# Substitutions in an antibody Fv modelled against a Cetobacterium glutaredoxin

The target was a glutaredoxin family protein from Cetobacterium, and the sequence used may represent one domain of it.

Target: MKIILFTLPTCKYCIPAKELLNDRKDIKIINLESHEELAIKYGIRSVPTLIEERCNEFKSYVGLDQIQEFIKKNTYSKPCCKDN

The binder was an antibody Fv, comprising heavy chain (HC) and light chain (LC) variable domains.

Starting design: VH: EVQLQESGPSLVKPSQTLSLTCSVTGDSVTSAEWSWIRKFPGNKLEYMGYINIFGSTGYHPSLKSRISITRDTSKNQYYLQLNSVTTEDTATYYCARILGGYWGQGTSVTVSS VL: DIVLTQSPATLSVTPGDSVSLSCRASQSIDNGLHWYQQKSHESPRLLIKYASKLASGIPSRFSGSGSGTDFTLSINSVETEDFGMYFCQQGYSKIVTFGGGTKLEIK

Predicted structure:
């Protein structure tokens, strides 16, 4: 499972989103300005958006409010698709 | 909370350009994809087009030759221009952030001589 | 261009009745269908997203089902505030399309 925070440089709420996730070393932060292909892949239509990806399926947390809901779940990234 | 408000003329003459403004609060025009939609007499909705987080646009094929959607980050506004209008362009125009279902109140535009 | 066909065009019901509204897509759109309510002189209100997910603040008497090409909006025990227009909308393609609408009116 991968956890990605998508951002843009001009994004007003991306700063507080990064601050909320500052202690999470398992979260990858990607600036979409140089990665439009990733916005297409994950269907990103607003920033900040946090993606929880597991085995080519993903769940989106759109905006600061939904990212706060993700934090309340206390979910951490794991290797993808290891059968248990 | 995201709020949108349309502004612009309520009457436009045929062959002129319709210009509308959407003022956005509670979100940034550079942080989301923003759309224009219109509702014709008879309650038919038509999606006109969008401007995405990169500033790229996409338009309904029937409008492609005469529509333009732009934005101004310093004013937190985005705009619709529709050239060469006819009476068939008479409608209520909405600005919207489709993601999440946020719509303005709508503005009625009549195209008439 | 993805065409959405709604039926019936009009439903006349008494408050307390349960109803279903149909939306059919001209091609598969997976679960990429959303439902809106619009009352006179109001903006559209999102009811159901992704075929079956209730939007924030929407009463649980509203529900959605379907995938692919056939979709249904159900209202269990219609209330007087529910009368108005209902539109389906596909978000599967970059250019959104809307259905022609179903008018829910008091009998």
């Amino acid at each position: 499972m991968k956890i990605i925070l998508f951002t843009l440089p001009t994004c007003k709420y991306c700063i507080p989103a990064k601050e909320l996730l500052n202690d999470r070393k398992d979260i990858k932060i990607i600036n979409l300005e140089s990665h439009e292909e990733l916005a297409i892949k994950y269907g990103i239509r607003s920033v900040p958006t946090l993606i929880e990806e597991r085995c080519n399926e993903f769940k989106s947390y759109v905006g600061l409010d939904q990212i706060q809901e993700f934090i309340k779940k206390n979910t951490y990234s794991k290797p993808c698709c290891k059968d248990n | 909370e995201v709020q949108l408000q349309e502004s612009g003329p309520s009457l436009v003459k045929p062959s002129q350009t319709l210009s509308l403004t959407c003022s956005v609060t509670g979100d940034s025009v550079t942080s989301a994809e923003w759309s224009w939609i219109r509702k014709f007499p008879g309650n038919k909705l038509e999606y006109m087009g969008y401007i995405n987080i990169f500033g790229s646009t996409g338009y309904h094929p029937s409008l492609k030759s005469r529509i333009s959607i732009t934005r101004d980050t310093s004013k937190n506004q985005y705009y619709l221009q529709l050239n060469s209008v006819t009476t068939e362009d008479t409608a209520t125009y909405y600005c919207a952030r489709i993601l999440g279902g946020y719509w303005g109140q709508g503005t009625s535009v009549t195209v008439s001589s | 261009d993805i065409v959405l066909t709604q039926s019936p065009a009009t439903l006349s019901v008494t408050p307390g009745d349960s109803v279903s509204l149909s939306c059919r897509a001209s091609q598969s759109i997976d679960n990429g269908l959303h439902w809106y309510q619009q009352k006179s002189h109001e903006s559209p209100r999102l009811l159901i997203k992704y075929a079956s997910k209730l939007a924030s603040g929407i009463p649980s008497r509203f529900s959605g089902s379907g995938s692919g090409t056939d979709f249904t909006l159900s209202i269990n025990s219609v209330e007087t505030e529910d009368f108005g227009m209902y539109f389906c909308q596909q978000g599967y393609s970059k250019i959104v399309t809307f259905g022609g609408g179903t008018k829910l009116e008091i009998k």

The site took in loop residues L8, T10, C11, L32 to H35 and I44 to V47, helical residues K12, Y13, E36, A39, Q66 and E69, and strand residue V62. Antibody positions are numbered sequentially along each chain and carry HC or LC; residues without a prefix are the target's. All structures and binding effects described here were computed, and none was measured experimentally. Each round was built on and compared with the working design, the best obtained up to that point.

## CDR-H1 and neighbouring loops

Round 1 combined HC D27W, HC T30I and HC F54Y. The aspartate had grazed Y13, the threonine had hydrogen-bonded to T10, and the phenylalanine had rested against L32, E36 and A39. Predicted affinity fell sharply, and the variant could not be placed reliably on the target. Isoleucine cannot reproduce threonine's side-chain hydrogen bond, but any of the substitutions could have been responsible.

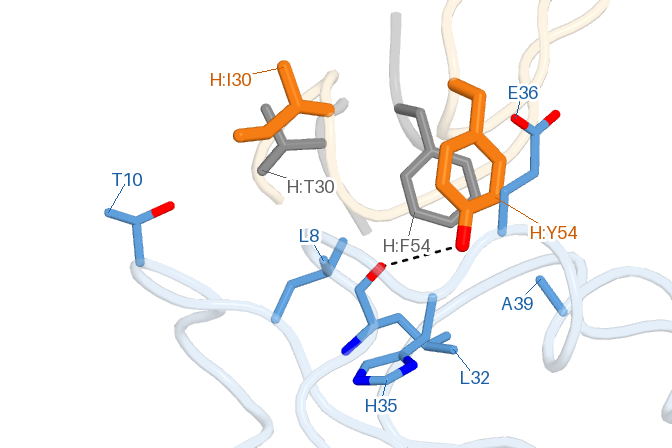
HC F54Y and HC T30I near L8, T10, L32, E36 and A39, with old side chains gray, new ones orange and target residues blue. The close-ups each come from a single predicted structure, whose polar contacts are dashed; the text counts only contacts that most of the models share.

In round 2, HC F54Y was accompanied by HC G26S and HC S31Q. The glycine had lain at the edge of Y13, while the serine had formed a backbone-to-backbone hydrogen bond with V47. Computed binding went down steeply, again without a dependable pose. The recurrence of tyrosine suggested, without proving, that its hydroxyl was poorly accommodated near L32 and A39.

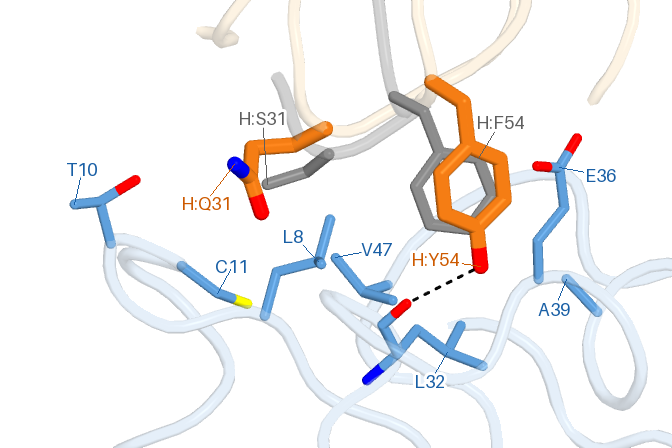
HC S31Q and HC F54Y with T10, C11, V47, L32, E36 and A39.

Round 3 introduced HC G26R and HC S31I at the same Y13 and V47 contacts. The pair was predicted to diminish binding. The binding geometry was too uncertain to reveal which substitution mattered.

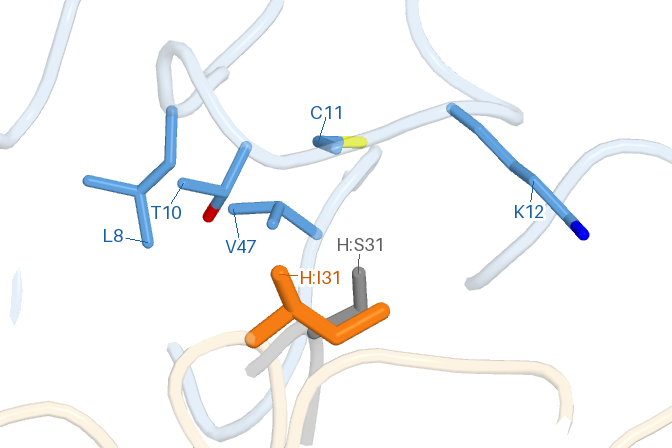
HC S31I beside T10, C11, K12 and V47.

Round 4 paired HC G26K, at the fringe of Y13, with HC F54L, which replaced the ring lying on L32, E36 and A39. Predicted affinity fell markedly, and no trustworthy complex emerged. Leucine may have covered the patch less well than a flat ring, or lysine may have been repelled by the nearby K12.

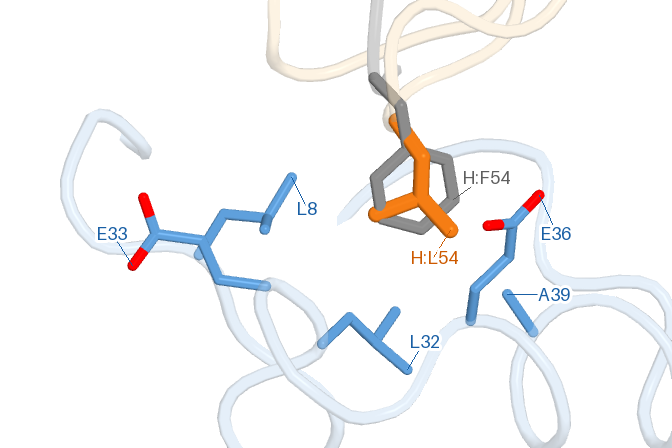
HC F54L with L8, L32, E33, E36 and A39.

Round 5 tested HC S31E, at the backbone link to V47, with LC K94T, whose lysine had only brushed R45. Computed binding went down. With the pose unresolved, the cause remained unclear, and the starting design was still the working design.

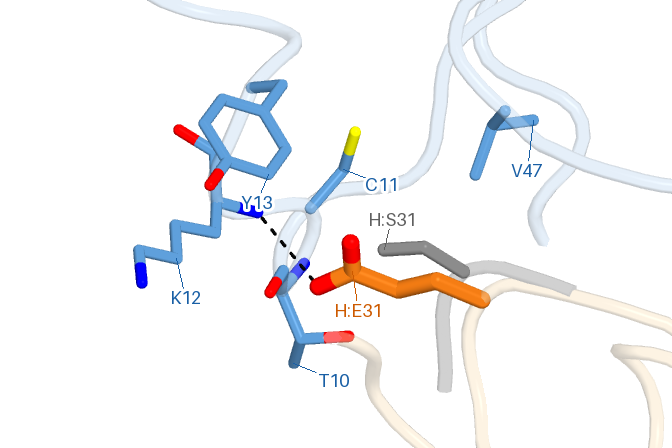
HC S31E among T10, C11, K12, Y13 and V47.

## The R45 to V47 loop and its surroundings

Round 6 made HC I53L in CDR-H2 and HC L99Q in CDR-H3. The original side chains had packed against L8 and V62, respectively. Predicted affinity rose, and both substitutions entered the working design. HC L53 reached R45 and S46 as well as L8. HC Q99 kept the V62 contact, lay against R45 and hydrogen-bonded to both the side chain and backbone of S46, while LC S93 gained a backbone hydrogen bond to R45. Leucine's branching farther from the backbone and glutamine's polar amide probably suited this loop, although their contributions were not separated.

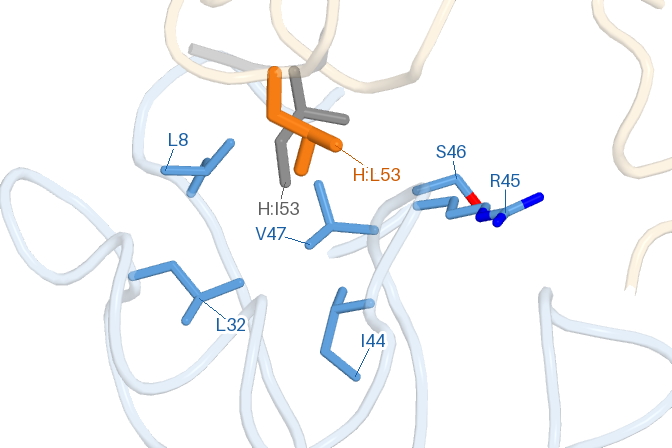
HC I53L against L8, R45, S46 and V47.

In round 7, HC S31Y and HC A32V enlarged the residues that bonded to the V47 backbone and sat against S46. This was predicted to diminish binding. The tyrosine kept the backbone link, packed against T10, C11 and V47 and bonded to the T10 backbone, and the valine still met S46. However, the hydrogen bonds from HC T30 to T10 and from HC Q99 to the S46 backbone disappeared, suggesting that the added bulk displaced neighbouring groups.

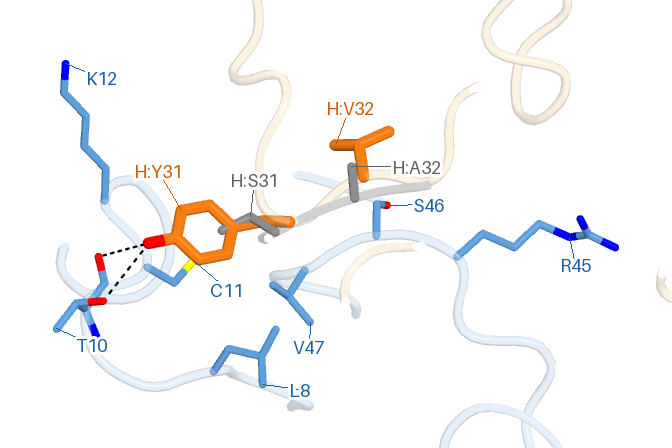
HC S31Y and HC A32V with T10, C11, R45, S46 and V47.

Round 8 combined HC S31N, again opposite V47, with HC S56L, whose serine had hydrogen-bonded to E36. Computed binding went down. The asparagine retained the backbone link, added hydrogen bonds to T10 and contacted C11 and V47, but the leucine hardly reached E36. Losing a hydroxyl partner for that carboxylate may have outweighed the additions.

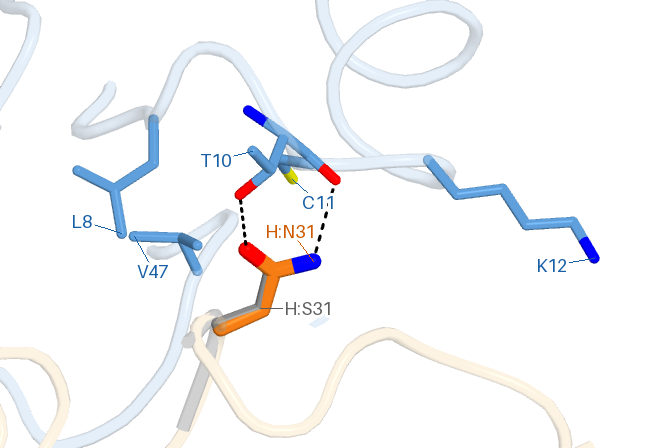
HC S31N near T10, C11 and V47.

Round 9 brought in HC L53V and HC Q99P. The leucine had spanned L8, R45 and S46, and the glutamine had bonded to S46 while touching R45 and V62. A large fall in predicted affinity followed. Valine retained only L8, and proline only R45. The likely explanation was that valine was too short to reach the loop and proline had no hydrogen-bond donor to offer S46.

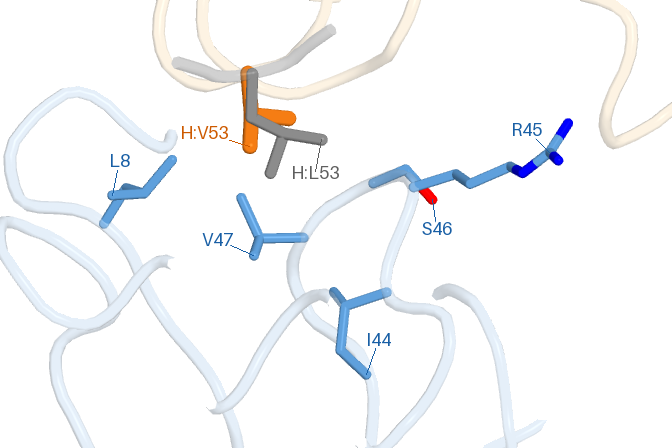
HC L53V with L8, R45, S46 and V47.

Round 10 changed CDR-L3 through LC G91L and LC S93Y. The glycine had made marginal contact with R45, and the serine had bonded to it through its backbone. Computed binding went down, even though the leucine packed against R45 and the tyrosine preserved the bond. These contacts did not account for the decline.

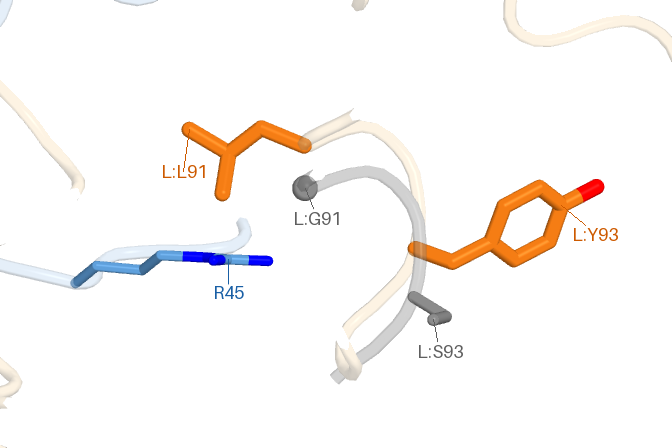
LC S93Y and LC G91L around R45.

Round 11 joined HC L53V, shortening the side chain on L8, R45 and S46, to LC S93G, at the backbone bond to R45. Predicted affinity fell. Glycine maintained that bond, whereas valine again touched only L8. The lost packing was the more visible cause, although added flexibility from glycine could have contributed.

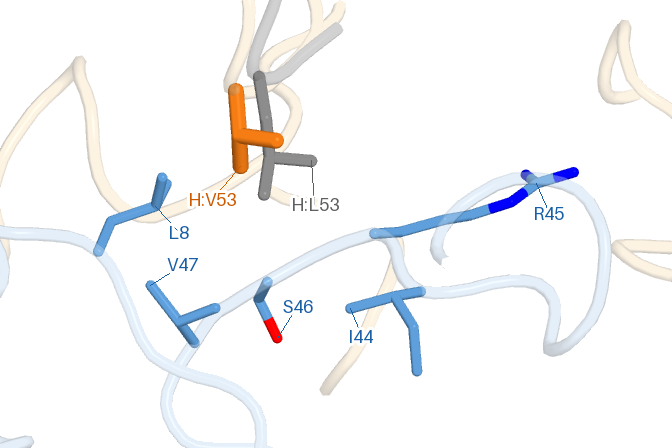
HC L53V facing L8 and the loop from I44 to V47.

## CDR-H1 and the T10 to Y13 edge

Round 12 introduced HC G26E and HC T30R. The glycine had skimmed K12 and Y13, and the threonine had hydrogen-bonded to T10. The pair was predicted to boost binding and was carried forward. HC E26 made a backbone hydrogen bond to Y13, while HC R30 lay only loosely near L8, T10 and E33, and HC Q99 lost its bond to the S46 backbone. The contacts alone explained little, but placing an acid near K12 and a base near E33 may have improved charge complementarity.

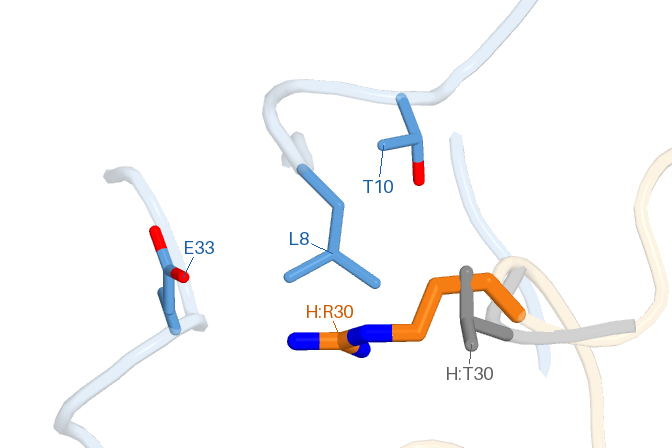
HC T30R near L8, T10 and E33.

Round 13 combined HC S31I, LC I29V and LC G91D. The serine had provided the backbone link to V47, the isoleucine had no persistent target contact, and the glycine had grazed R45. Computed binding went up, and all three joined the working design. LC D91 formed a salt bridge and a backbone hydrogen bond with R45, HC I31 kept its link while packing against C11 and V47, and LC V29 stayed out of contact. The HC E26 backbone bond moved from Y13 to K12, HC D27 settled against Y13, and HC Q99 regained the S46 backbone. Pairing an acid with R45 was a plausible source of the gain, particularly as HC S31I had also featured in the decline of round 3.

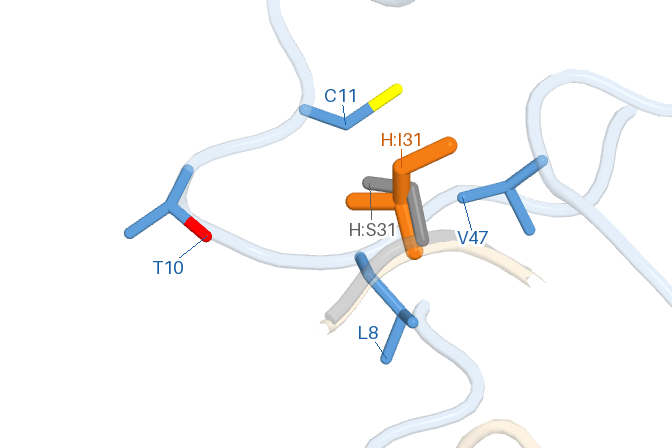
HC S31I with L8, T10, C11 and V47.

In round 14, HC I31S removed the side chain resting on C11 and V47, and HC W34Q replaced a tryptophan with no sustained target contact. Predicted affinity rose, and this variant became the working design. The serine kept the V47 backbone link, and the glutamine did not engage the target. New hydrogen bonds joined the HC E1 backbone to Y13, HC D27 to the K12 backbone and HC S28 to T10. Meanwhile, HC E26 lost its backbone bond to K12, HC Q99 left V62, and LC D91 lost its salt bridge. The substitutions may have acted indirectly, letting CDR-H1 settle differently along this edge.

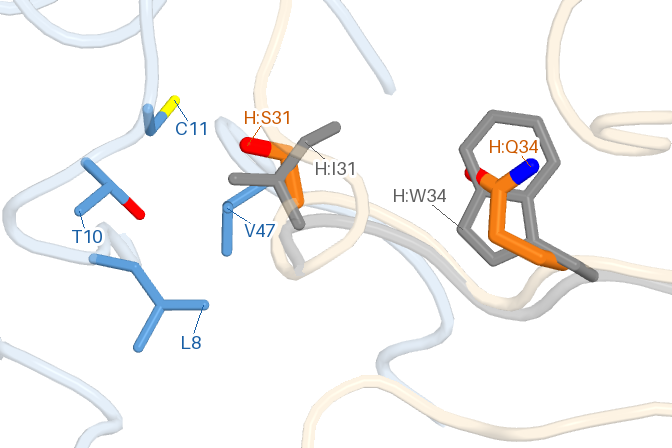
HC I31S and HC W34Q, shown with L8, T10, C11 and V47.

## CDR-H2 and its flanking contacts

Round 15 tested HC L53E and LC K94E. The leucine had packed against L8, R45, S46 and V47, and the lysine had made a backbone hydrogen bond to R45. Computed binding went down sharply, and no reliable pose was obtained. Despite the nearby arginine, burying a carboxylate beside L8 and V47 would probably be costly, although the LC charge reversal could also have mattered.

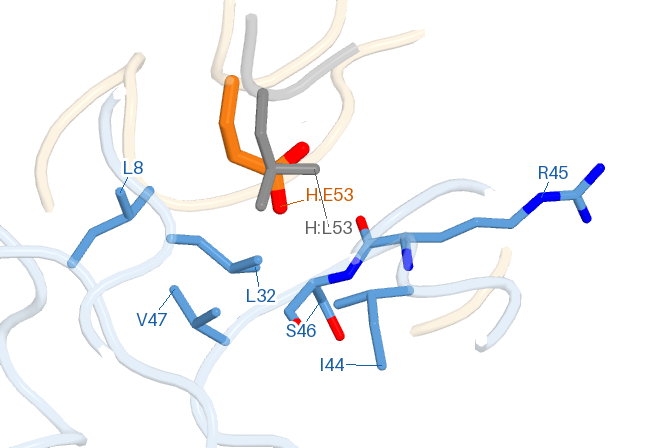
HC L53E, overlaid on the working design's pose, with L8, R45, S46 and V47.

Round 16 made HC E26G, HC L53V and HC Q99A. The glutamate had formed a salt bridge with K12, the leucine had bridged L8 and R45 to V47, and the glutamine had touched R45 and bonded to S46. Together they were predicted to diminish binding. All three smaller residues made only glancing contacts, and HC S56 lost its hydrogen bond to E36. The decline probably reflected combined losses of charge pairing, packing and hydrogen bonding.

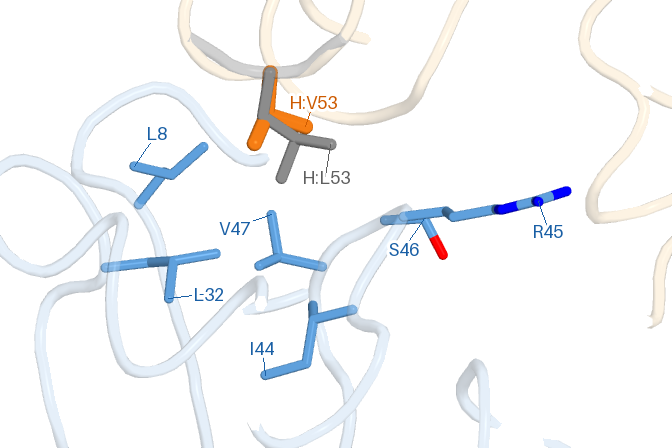
HC L53V with L8, L32, R45 and S46.

Round 17 paired HC F54N with LC S93Q. The phenylalanine had covered L32, H35, E36 and A39, and the serine had bonded to R45 through its backbone. Predicted affinity fell steeply. Asparagine contacted only E36, glutamine had no lasting target contact, and the bond between HC S56 and E36 was lost. A small polar amide was probably a poor replacement for the ring, though the loss at R45 may have added to the effect.

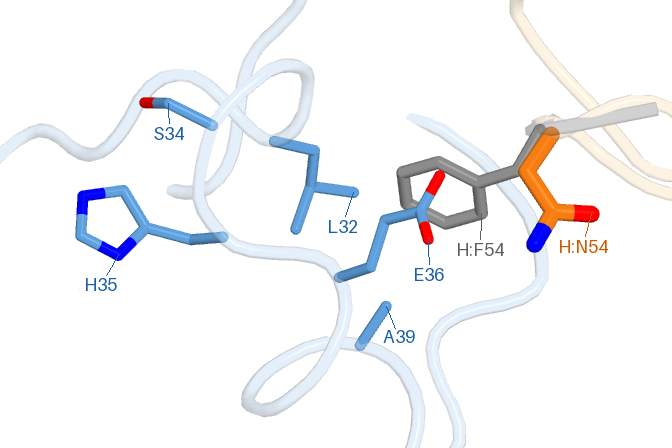
HC F54N near L32, H35, E36 and A39.

## The whole interface

The best design was that of round 14, with a confidently modelled interface and predicted affinity far above that of the start. It carried HC G26E, HC T30R, HC W34Q, HC I53L, HC L99Q, LC I29V and LC G91D, with HC S31 restored.

Final design: VH: EVQLQESGPSLVKPSQTLSLTCSVTEDSVRSAEQSWIRKFPGNKLEYMGYINLFGSTGYHPSLKSRISITRDTSKNQYYLQLNSVTTEDTATYYCARIQGGYWGQGTSVTVSS VL: DIVLTQSPATLSVTPGDSVSLSCRASQSVDNGLHWYQQKSHESPRLLIKYASKLASGIPSRFSGSGSGTDFTLSINSVETEDFGMYFCQQDYSKIVTFGGGTKLEIK

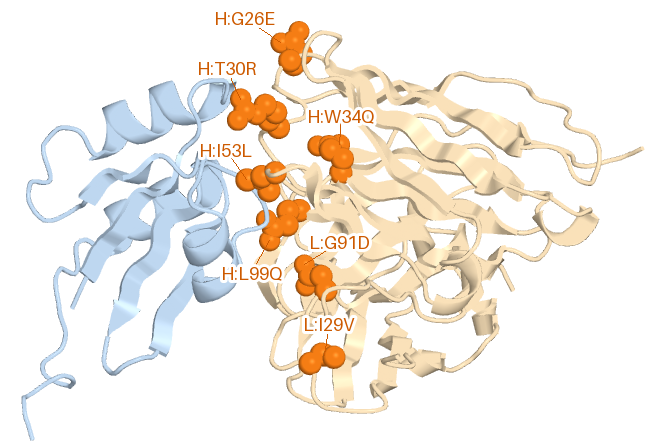
The final complex, with the target pale blue, the binder pale orange and side chains that differ from the start as orange spheres.

Because substitutions were always made in groups, the preferences at individual positions remain inferences. The predictions favored close engagement of the R45 to V47 loop. HC S31 and HC E33 paired with its backbone, HC E33 also formed a salt bridge with R45, and the small HC A32 sat against S46. An amide at HC Q99 supplied hydrogen bonds to S46, while LC D91, LC S93 and LC K94 held R45 through their backbones.

Beside this loop, the predictions favored nonpolar side chains of particular shapes: leucine at HC 53, reaching from L8 to the loop, and phenylalanine at HC 54, covering L32, H35, E36 and A39. The periphery suited complementary charges and small hydroxyls, with HC E26 opposite K12, HC R30 salt-bridged to E33, HC S28 on T10 and HC S56 on E36.

The predictions argued against valine or glutamate at HC 53, replacing the phenylalanine at HC 54, removing the amide at HC 99, and placing basic residues at HC 26. Larger side chains at HC 31 or in CDR-L3 were no dependable route to higher predicted affinity, even when they added contacts.